# Editing a minibinder against a PD40 domain-containing protein

The target was a PD40 domain-containing protein from a candidate division KSB1 bacterium.

Target sequence, possibly a single domain: MENGLLTPPRCRREARRLTFDPASDAFPKFSPDGKTIAFSSDRDGFQNIWTIPFQGGEPKQLTFDKEAGGLGLCWSPDGQFIYHVVMQSGVRNIWKVAVNGENREQITAYRYSTHHVHRMTSLATDGRELFFAVQERDGDLWLMKPR

Starting binder sequence: MKRRLYIDLQRLPNGEHRLALAEEPDEARPDGRPRGFIFEFNFDPREMTLEEAIEEAREDYEEEANR

Predicted starting complex, target first:
Amino acid sequence: MENGLLTPPRCRREARRLTFDPASDAFPKFSPDGKTIAFSSDRDGFQNIWTIPFQGGEPKQLTFDKEAGGLGLCWSPDGQFIYHVVMQSGVRNIWKVAVNGENREQITAYRYSTHHVHRMTSLATDGRELFFAVQERDGDLWLMKPR
Amino acid sequence: MKRRLYIDLQRLPNGEHRLALAEEPDEARPDGRPRGFIFEFNFDPREMTLEEAIEEAREDYEEEANR
């Protein structure tokens, strides 16, 4: 019975909660080396990027945007940068931040909420190109715009 | 209708897989409980498919959220 008929995956399965603040935590992403998880949290009053060691420890705040800086994220393949979606004055753009919190750069330059990064974009990169969706008011078309 | 899951997958050198996941927060929770949290779930893909693992992880997540 044990070996096939009721294939319970119990001995190889582990589950645990990683974050315990009453905040809204979302968009978890493993770093390329698997030692860190980046995630979005509003625990400082605004959605921003935080990191936590996978093995446990205290979350560390990476970005400090005063509107929203954690609406989506992905790691660069070398693990040295995080791309993230930032809203400023109602307009969403993609930014790049070094993992040590220094050297932040705006990547896209949309100026109007009628044509900017999509609210629900899946942000991804292969290290050469950045993939994301653009929201357009007149039709709500999905566009992938490589960088 | 179920809320969205935010999921990331990592493959480990020993052949096991890790999921990092969170459900979309439920802003209608009036009791101050966490709206969303990050949850980790390990599984062996030789014993459990990804689809099965996501379904089990969602069940464990719901149990943890209701503690």

All structures and effects described here were predicted by computation, and none was tested at the bench.

Candidate 1. Carrying Glu16→Trp, the binder was predicted to bind better than the starting design. Glu16, on the binder's second strand, had made no lasting contact, whereas the tryptophan lay against target loop residues Cys11, Arg12 and Arg13. Binder Phe43 and Glu47 also gained contacts there, and Asp44 formed a backbone hydrogen bond with target Arg12. The broad indole ring probably gave this loop a surface to rest on. This candidate became the template, the best design so far and the base for further edits.

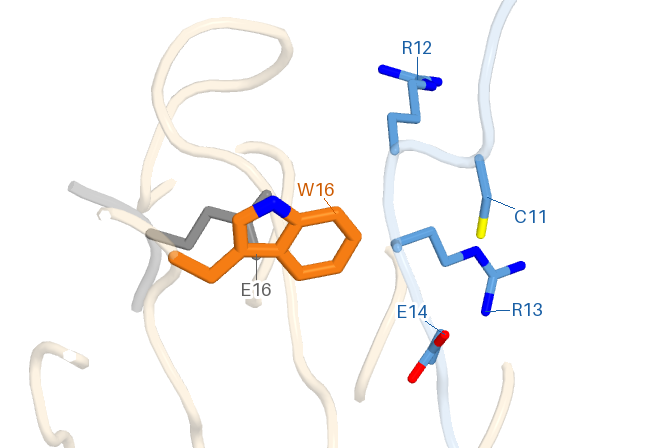
Glu16→Trp, with the old side chain in gray, the new one in orange, and target Cys11, Arg12, Arg13 and Glu14 in blue. Only one of the repeated predictions is pictured each time, with dashes for its possible hydrogen bonds; the text follows the consensus of the predictions, so the two can differ.

Candidate 2. For Gly36→Pro, the computed effect on binding was strongly unfavorable relative to the template. The loop glycine had shared a backbone hydrogen bond with target Asp25. The proline found no stable partner, and the binder adopted a different pose. Proline restricts a backbone that glycine leaves flexible, but the contacts did not explain the move.

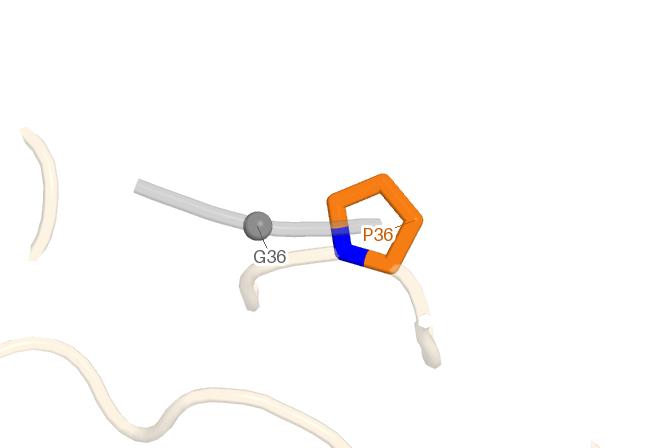
Gly36→Pro, with the template laid onto the candidate's pose.

Candidate 3. Glu64→Met produced much looser predicted binding than the template. Glu64, on the binder's helix, had lain against target Arg17 and formed a salt bridge with it. Methionine did neither, the pose shifted, and binder Phe39 lost its contacts with target Ala15, Arg16 and Arg17. The charge pair probably helped hold the neighboring packing in place.

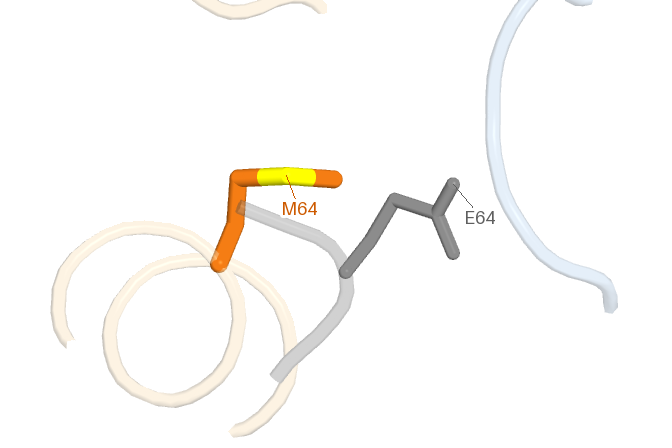
Glu64→Met, with the template superimposed on the candidate's pose.

Candidate 4. With Tyr6→Val and Phe37→Gln, the binder was greatly impaired in modelled binding compared with the template. Tyr6 had touched target Phe27, Pro28 and Lys29 and hydrogen-bonded to the lysine, while Phe37 had rested on target Arg17. The candidate could not be placed reliably. Losing two aromatic surfaces was a plausible cause, but neither edit could be blamed alone.

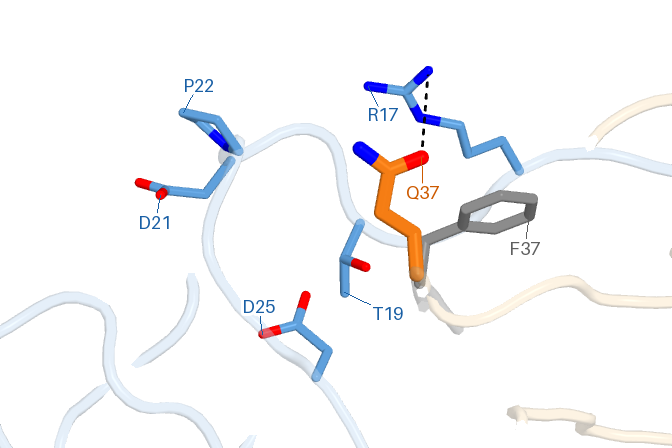
Phe37→Gln, with target Arg17, Thr19, Asp21, Pro22 and Asp25.

Candidate 5. The predicted effect of Glu56→Tyr on the template's binding was highly unfavorable. This helix glutamate had formed salt bridges with target Arg12 and Arg13. With tyrosine, no trustworthy pose emerged, so new contacts could not be read. A bulky ring may have been hard to accommodate beside the arginines.

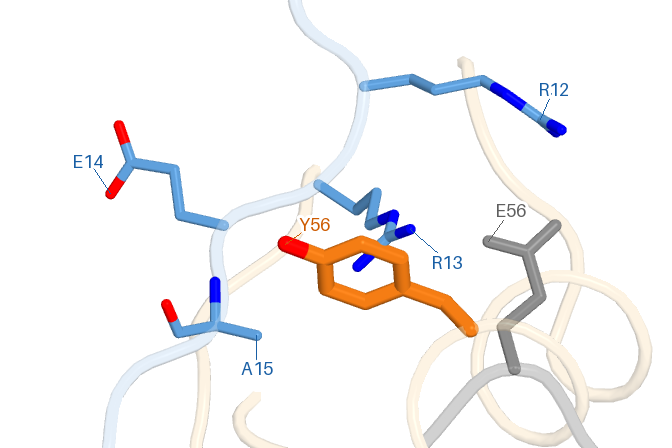
Glu56→Tyr laid onto the template's pose, with target Arg12, Arg13, Glu14 and Ala15.

Candidate 6. Together, Asp8→Ser and Glu40→Trp gave far weaker computed binding than the template. Serine still touched target Lys29 but lost the aspartate's packing against target Phe30 and its hydrogen bond to that residue's backbone. On the binder's third strand, tryptophan kept the backbone pairing with target Arg16 and reached Glu14 and Ala15, but gave up the Arg16 salt bridge. Either edit could have been responsible, and touching more residues was no guarantee of a better fit.

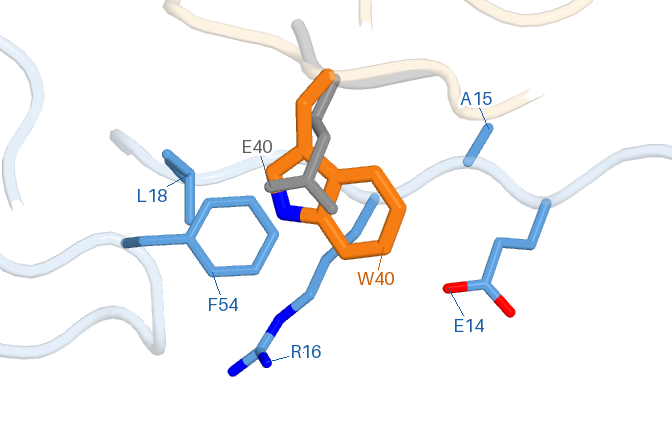
Glu40→Trp, with target Glu14, Ala15, Arg16, Leu18 and Phe54.

Candidate 7. Carrying Glu40→Asp, the binder was expected to bind much worse than the template. Glutamate had engaged target Arg16 through both backbone and side chain and had touched Leu18. Aspartate held none of these contacts, and the binder sat differently. Keeping the charge was not enough, perhaps because aspartate is shorter and less suited to a strand.

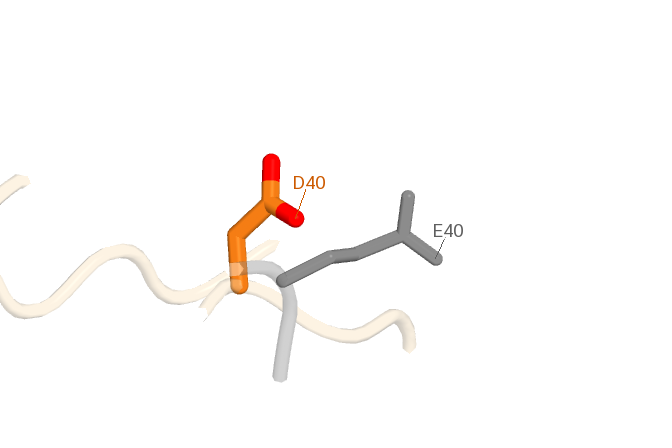
Glu40→Asp, with the template overlaid on the candidate's pose.

Candidate 8. For Glu56→Arg, the modelled effect on binding was severely unfavorable against the template. A long, positive side chain replaced the acid that had paired with target Arg12 and Arg13, and the binder's placement became uncertain. Charge repulsion, possibly with crowding, was a likely reason.

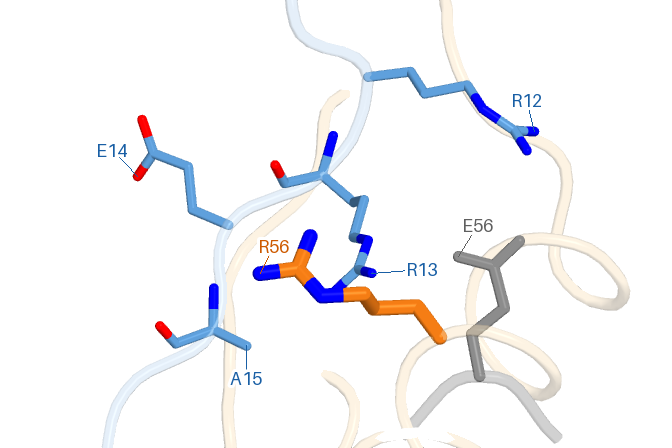
Glu56→Arg laid onto the template's pose, with target Arg12, Arg13, Glu14 and Ala15.

Candidate 9. Phe43→Trp produced predicted binding roughly equivalent to the template's. At this third-strand position, either ring lay against target Arg13. The larger one found no additional partner, which may explain why it added nothing, and the edit was not kept.

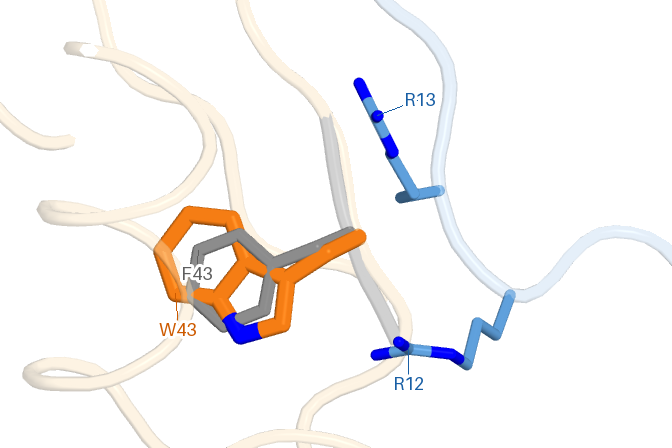
Phe43→Trp, with target Arg12 and Arg13.

Candidate 10. With Glu40→Leu, the binder was improved in computed binding over the template. Leucine gave up the salt bridge to target Arg16 but preserved the backbone hydrogen bond and the packing against Arg16 and Leu18. Set beside the aspartate result, this suggested that the site valued nonpolar reach and a strand-friendly residue above charge. The candidate, bearing Trp16 and Leu40, became the template.

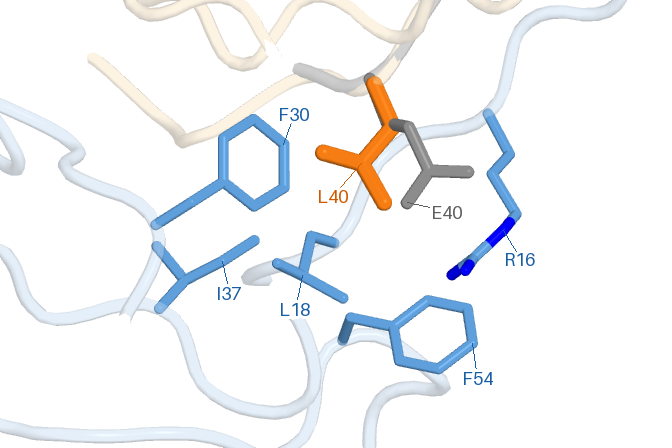
Glu40→Leu, with target Arg16, Leu18, Phe30, Ile37 and Phe54.

Candidate 11. The predicted effect of Phe39→Leu on the template's binding was essentially null. Leucine stayed against target Arg16 and Arg17 but no longer reached Ala15, while binder Glu27 gained a contact with target Met120. A smaller hydrophobic residue seemed adequate on this part of the third strand, but the template kept its phenylalanine.

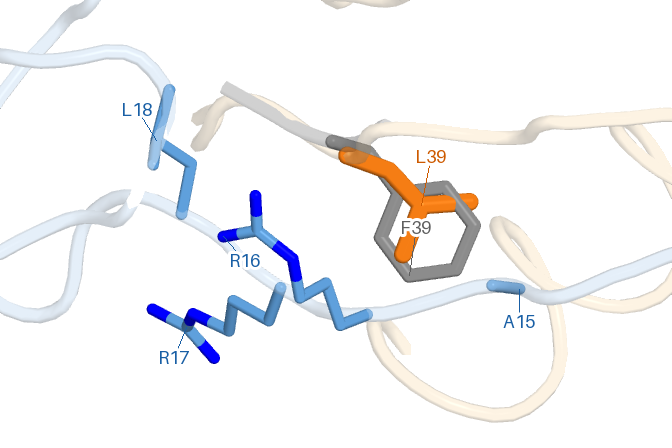
Binder Phe39→Leu, with target Ala15, Arg16, Arg17 and Leu18.

Candidate 12. Glu56→Gln gave about the same modelled binding as the template and was not adopted. The salt bridges to target Arg12 and Arg13 gave way to simple contact with Arg13. Binder Asn42 gained a hydrogen bond to target Glu14, while Trp16 parted from target Cys11 and Asp44 from target Arg12. The charge thus appeared dispensable when the side chain kept its size and polarity.

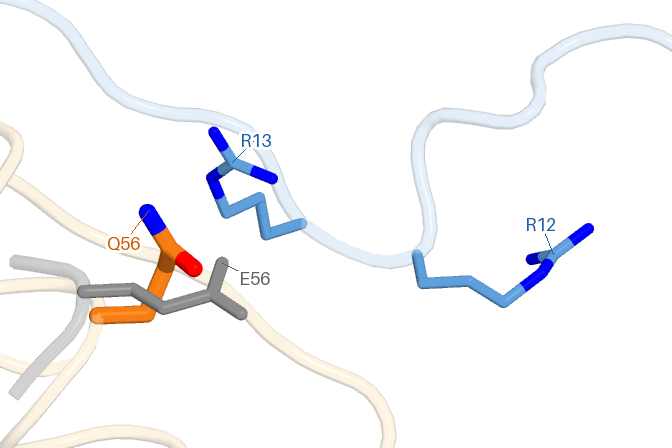
Glu56→Gln, with target Arg12 and Arg13.

Candidate 13. Carrying Arg18→Gly, the binder was predicted to bind far more weakly than the template. This second-strand arginine had covered target Phe30 and Phe54, whereas glycine only grazed Phe30. The pose shifted, bringing binder His17 and Leu19 onto the target but costing Tyr6 and Asp8 contacts with target Phe27, Lys29 and Phe30. Arginine's long side chain probably served as packing material against the aromatic rings.

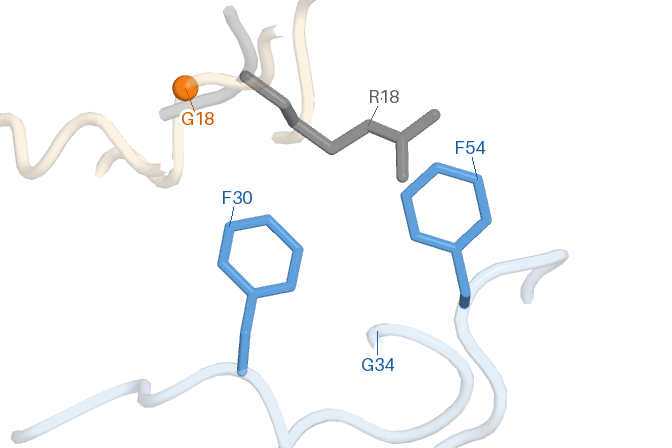
Arg18→Gly, with target Phe30, Gly34 and Phe54.

Candidate 14. For Lys2→Arg with Phe41→Tyr, the computed effect on binding was unfavorable relative to the template. Neither residue at position 2 engaged the target steadily. Tyrosine retained the phenylalanine's packing against target Arg13 and Ala15 and added a hydrogen bond to Arg13, while binder Asp44 lost its packing against target Arg12. These small changes did not clearly account for the decline.

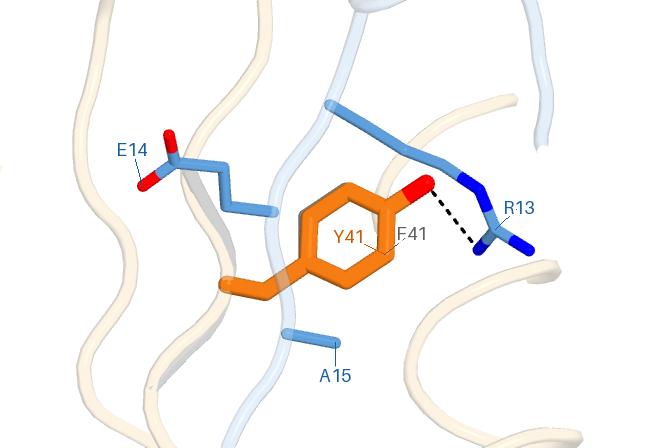
Phe41→Tyr, with target Arg13, Glu14 and Ala15.

Candidate 15. Asp60→Asn left predicted binding about level with the template's. The helix aspartate had formed a salt bridge with target Arg13, while asparagine only brushed Arg13 and Ala15. Binder Glu56, which also paired with Arg13 in the template, may have made this bridge redundant. The template kept Asp60.

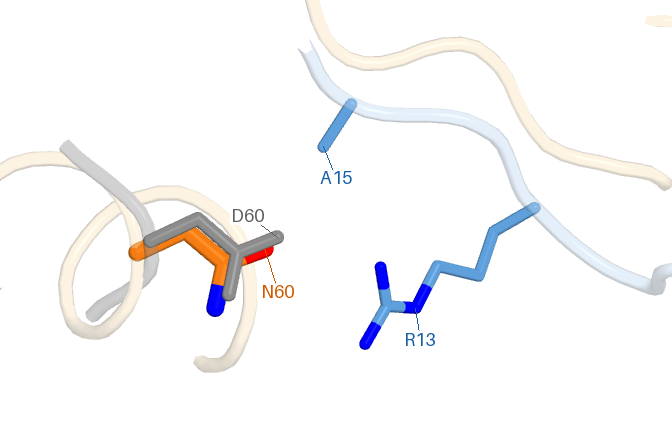
Asp60→Asn, with target Arg13 and Ala15.

Candidate 16. With Asp8→Gly and Phe39→Tyr, the binder was impaired in modelled binding compared with the template. Glycine kept only a faint contact with target Phe30, where aspartate had packed and hydrogen-bonded. Tyrosine covered target Ala15, Arg16 and Arg17 as phenylalanine had. Binder Gln10 gained a hydrogen bond to the backbone of target Ser31, and Leu40 lost packing against target Arg16. The contacts cast suspicion on position 8, but neither edit was tried alone.

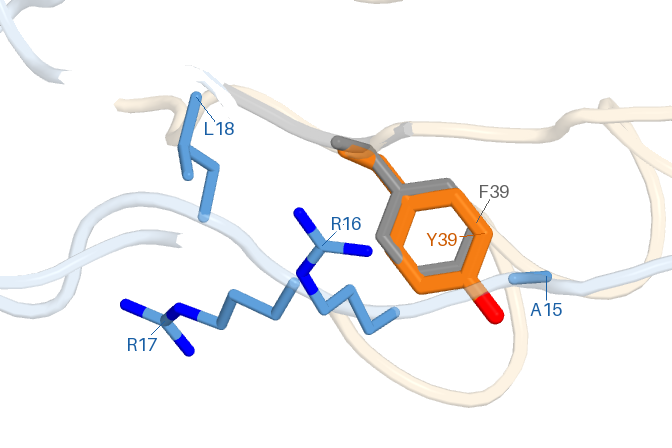
Binder Phe39→Tyr, with target Ala15, Arg16, Arg17 and Leu18.

Candidate 17. The joint effect of Gly36→Pro and Phe41→Tyr on the template's binding was predicted to be favorable. Proline kept the backbone hydrogen bond to target Asp25 and added contact with Ser24, while tyrosine, like phenylalanine, lay against target Arg13 and Ala15. Binder Arg35 gained packing against target Ala23 and a salt bridge to Asp42, and binder Ile38 reached target Ala26. Binder Asp44 and Glu47 let go of target Arg12. Proline may have steadied its loop here, yet it had fared very poorly alone on the earlier template, and Tyr41 had fared poorly alongside Arg2. The benefit apparently depended on context and could be assigned to neither edit separately. Both were kept.

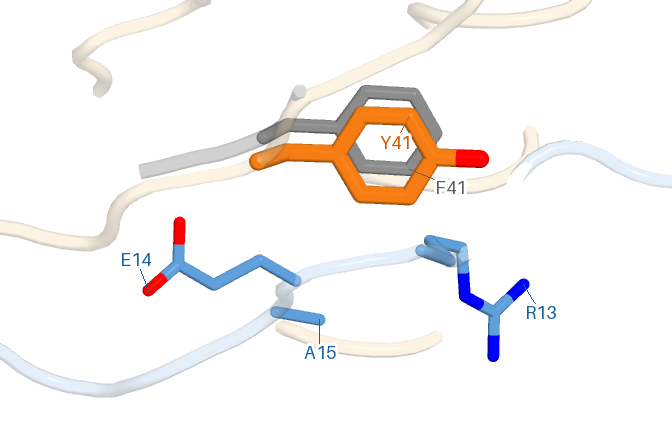
Phe41→Tyr, shown beside target Arg13, Glu14 and Ala15.

Candidate 17 was the best design overall, carrying Glu16→Trp, Gly36→Pro, Glu40→Leu and Phe41→Tyr. It had a confidently modelled interface and was predicted to bind far better than the starting design.

Final binder sequence: MKRRLYIDLQRLPNGWHRLALAEEPDEARPDGRPRPFIFLYNFDPREMTLEEAIEEAREDYEEEANR

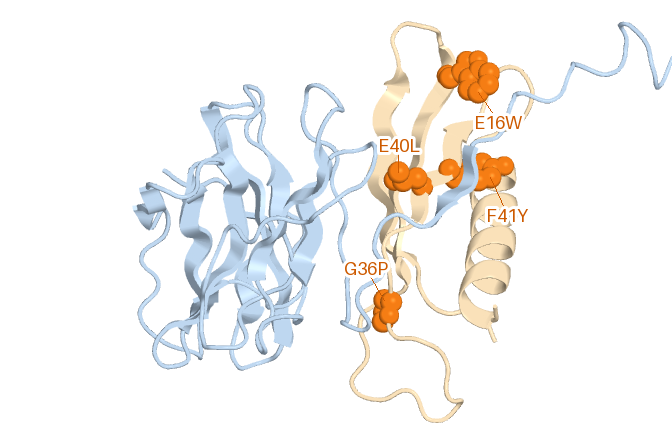
The final complex, with the target in pale blue, the binder in pale orange and the side chains that differ from the start as orange spheres.

The predictions favored a binder that paired its backbone with the target's, joining binder positions 36, 38, 40 and 42 to target Asp25, Leu18, Arg16 and Glu14, respectively. Along this stretch, Ile38 packed broadly, position 39 accepted phenylalanine or leucine, and position 40 did best with leucine. Pro36 and Tyr41 were favored together in the presence of Leu40.

Around that core, the predictions favored tryptophan at 16 against the target's Cys11–Arg13 loop, a long side chain at 18 over target Phe30 and Phe54, and an acid at 64 facing target Arg17. Binder Tyr6, Asp8 and Phe37 also seemed worth keeping, though they were changed only in paired edits. The acids at 56 and 60 could each give way to the matching amide. The changes to avoid were tyrosine or arginine at 56, aspartate at 40, glycine at 18 and methionine at 64.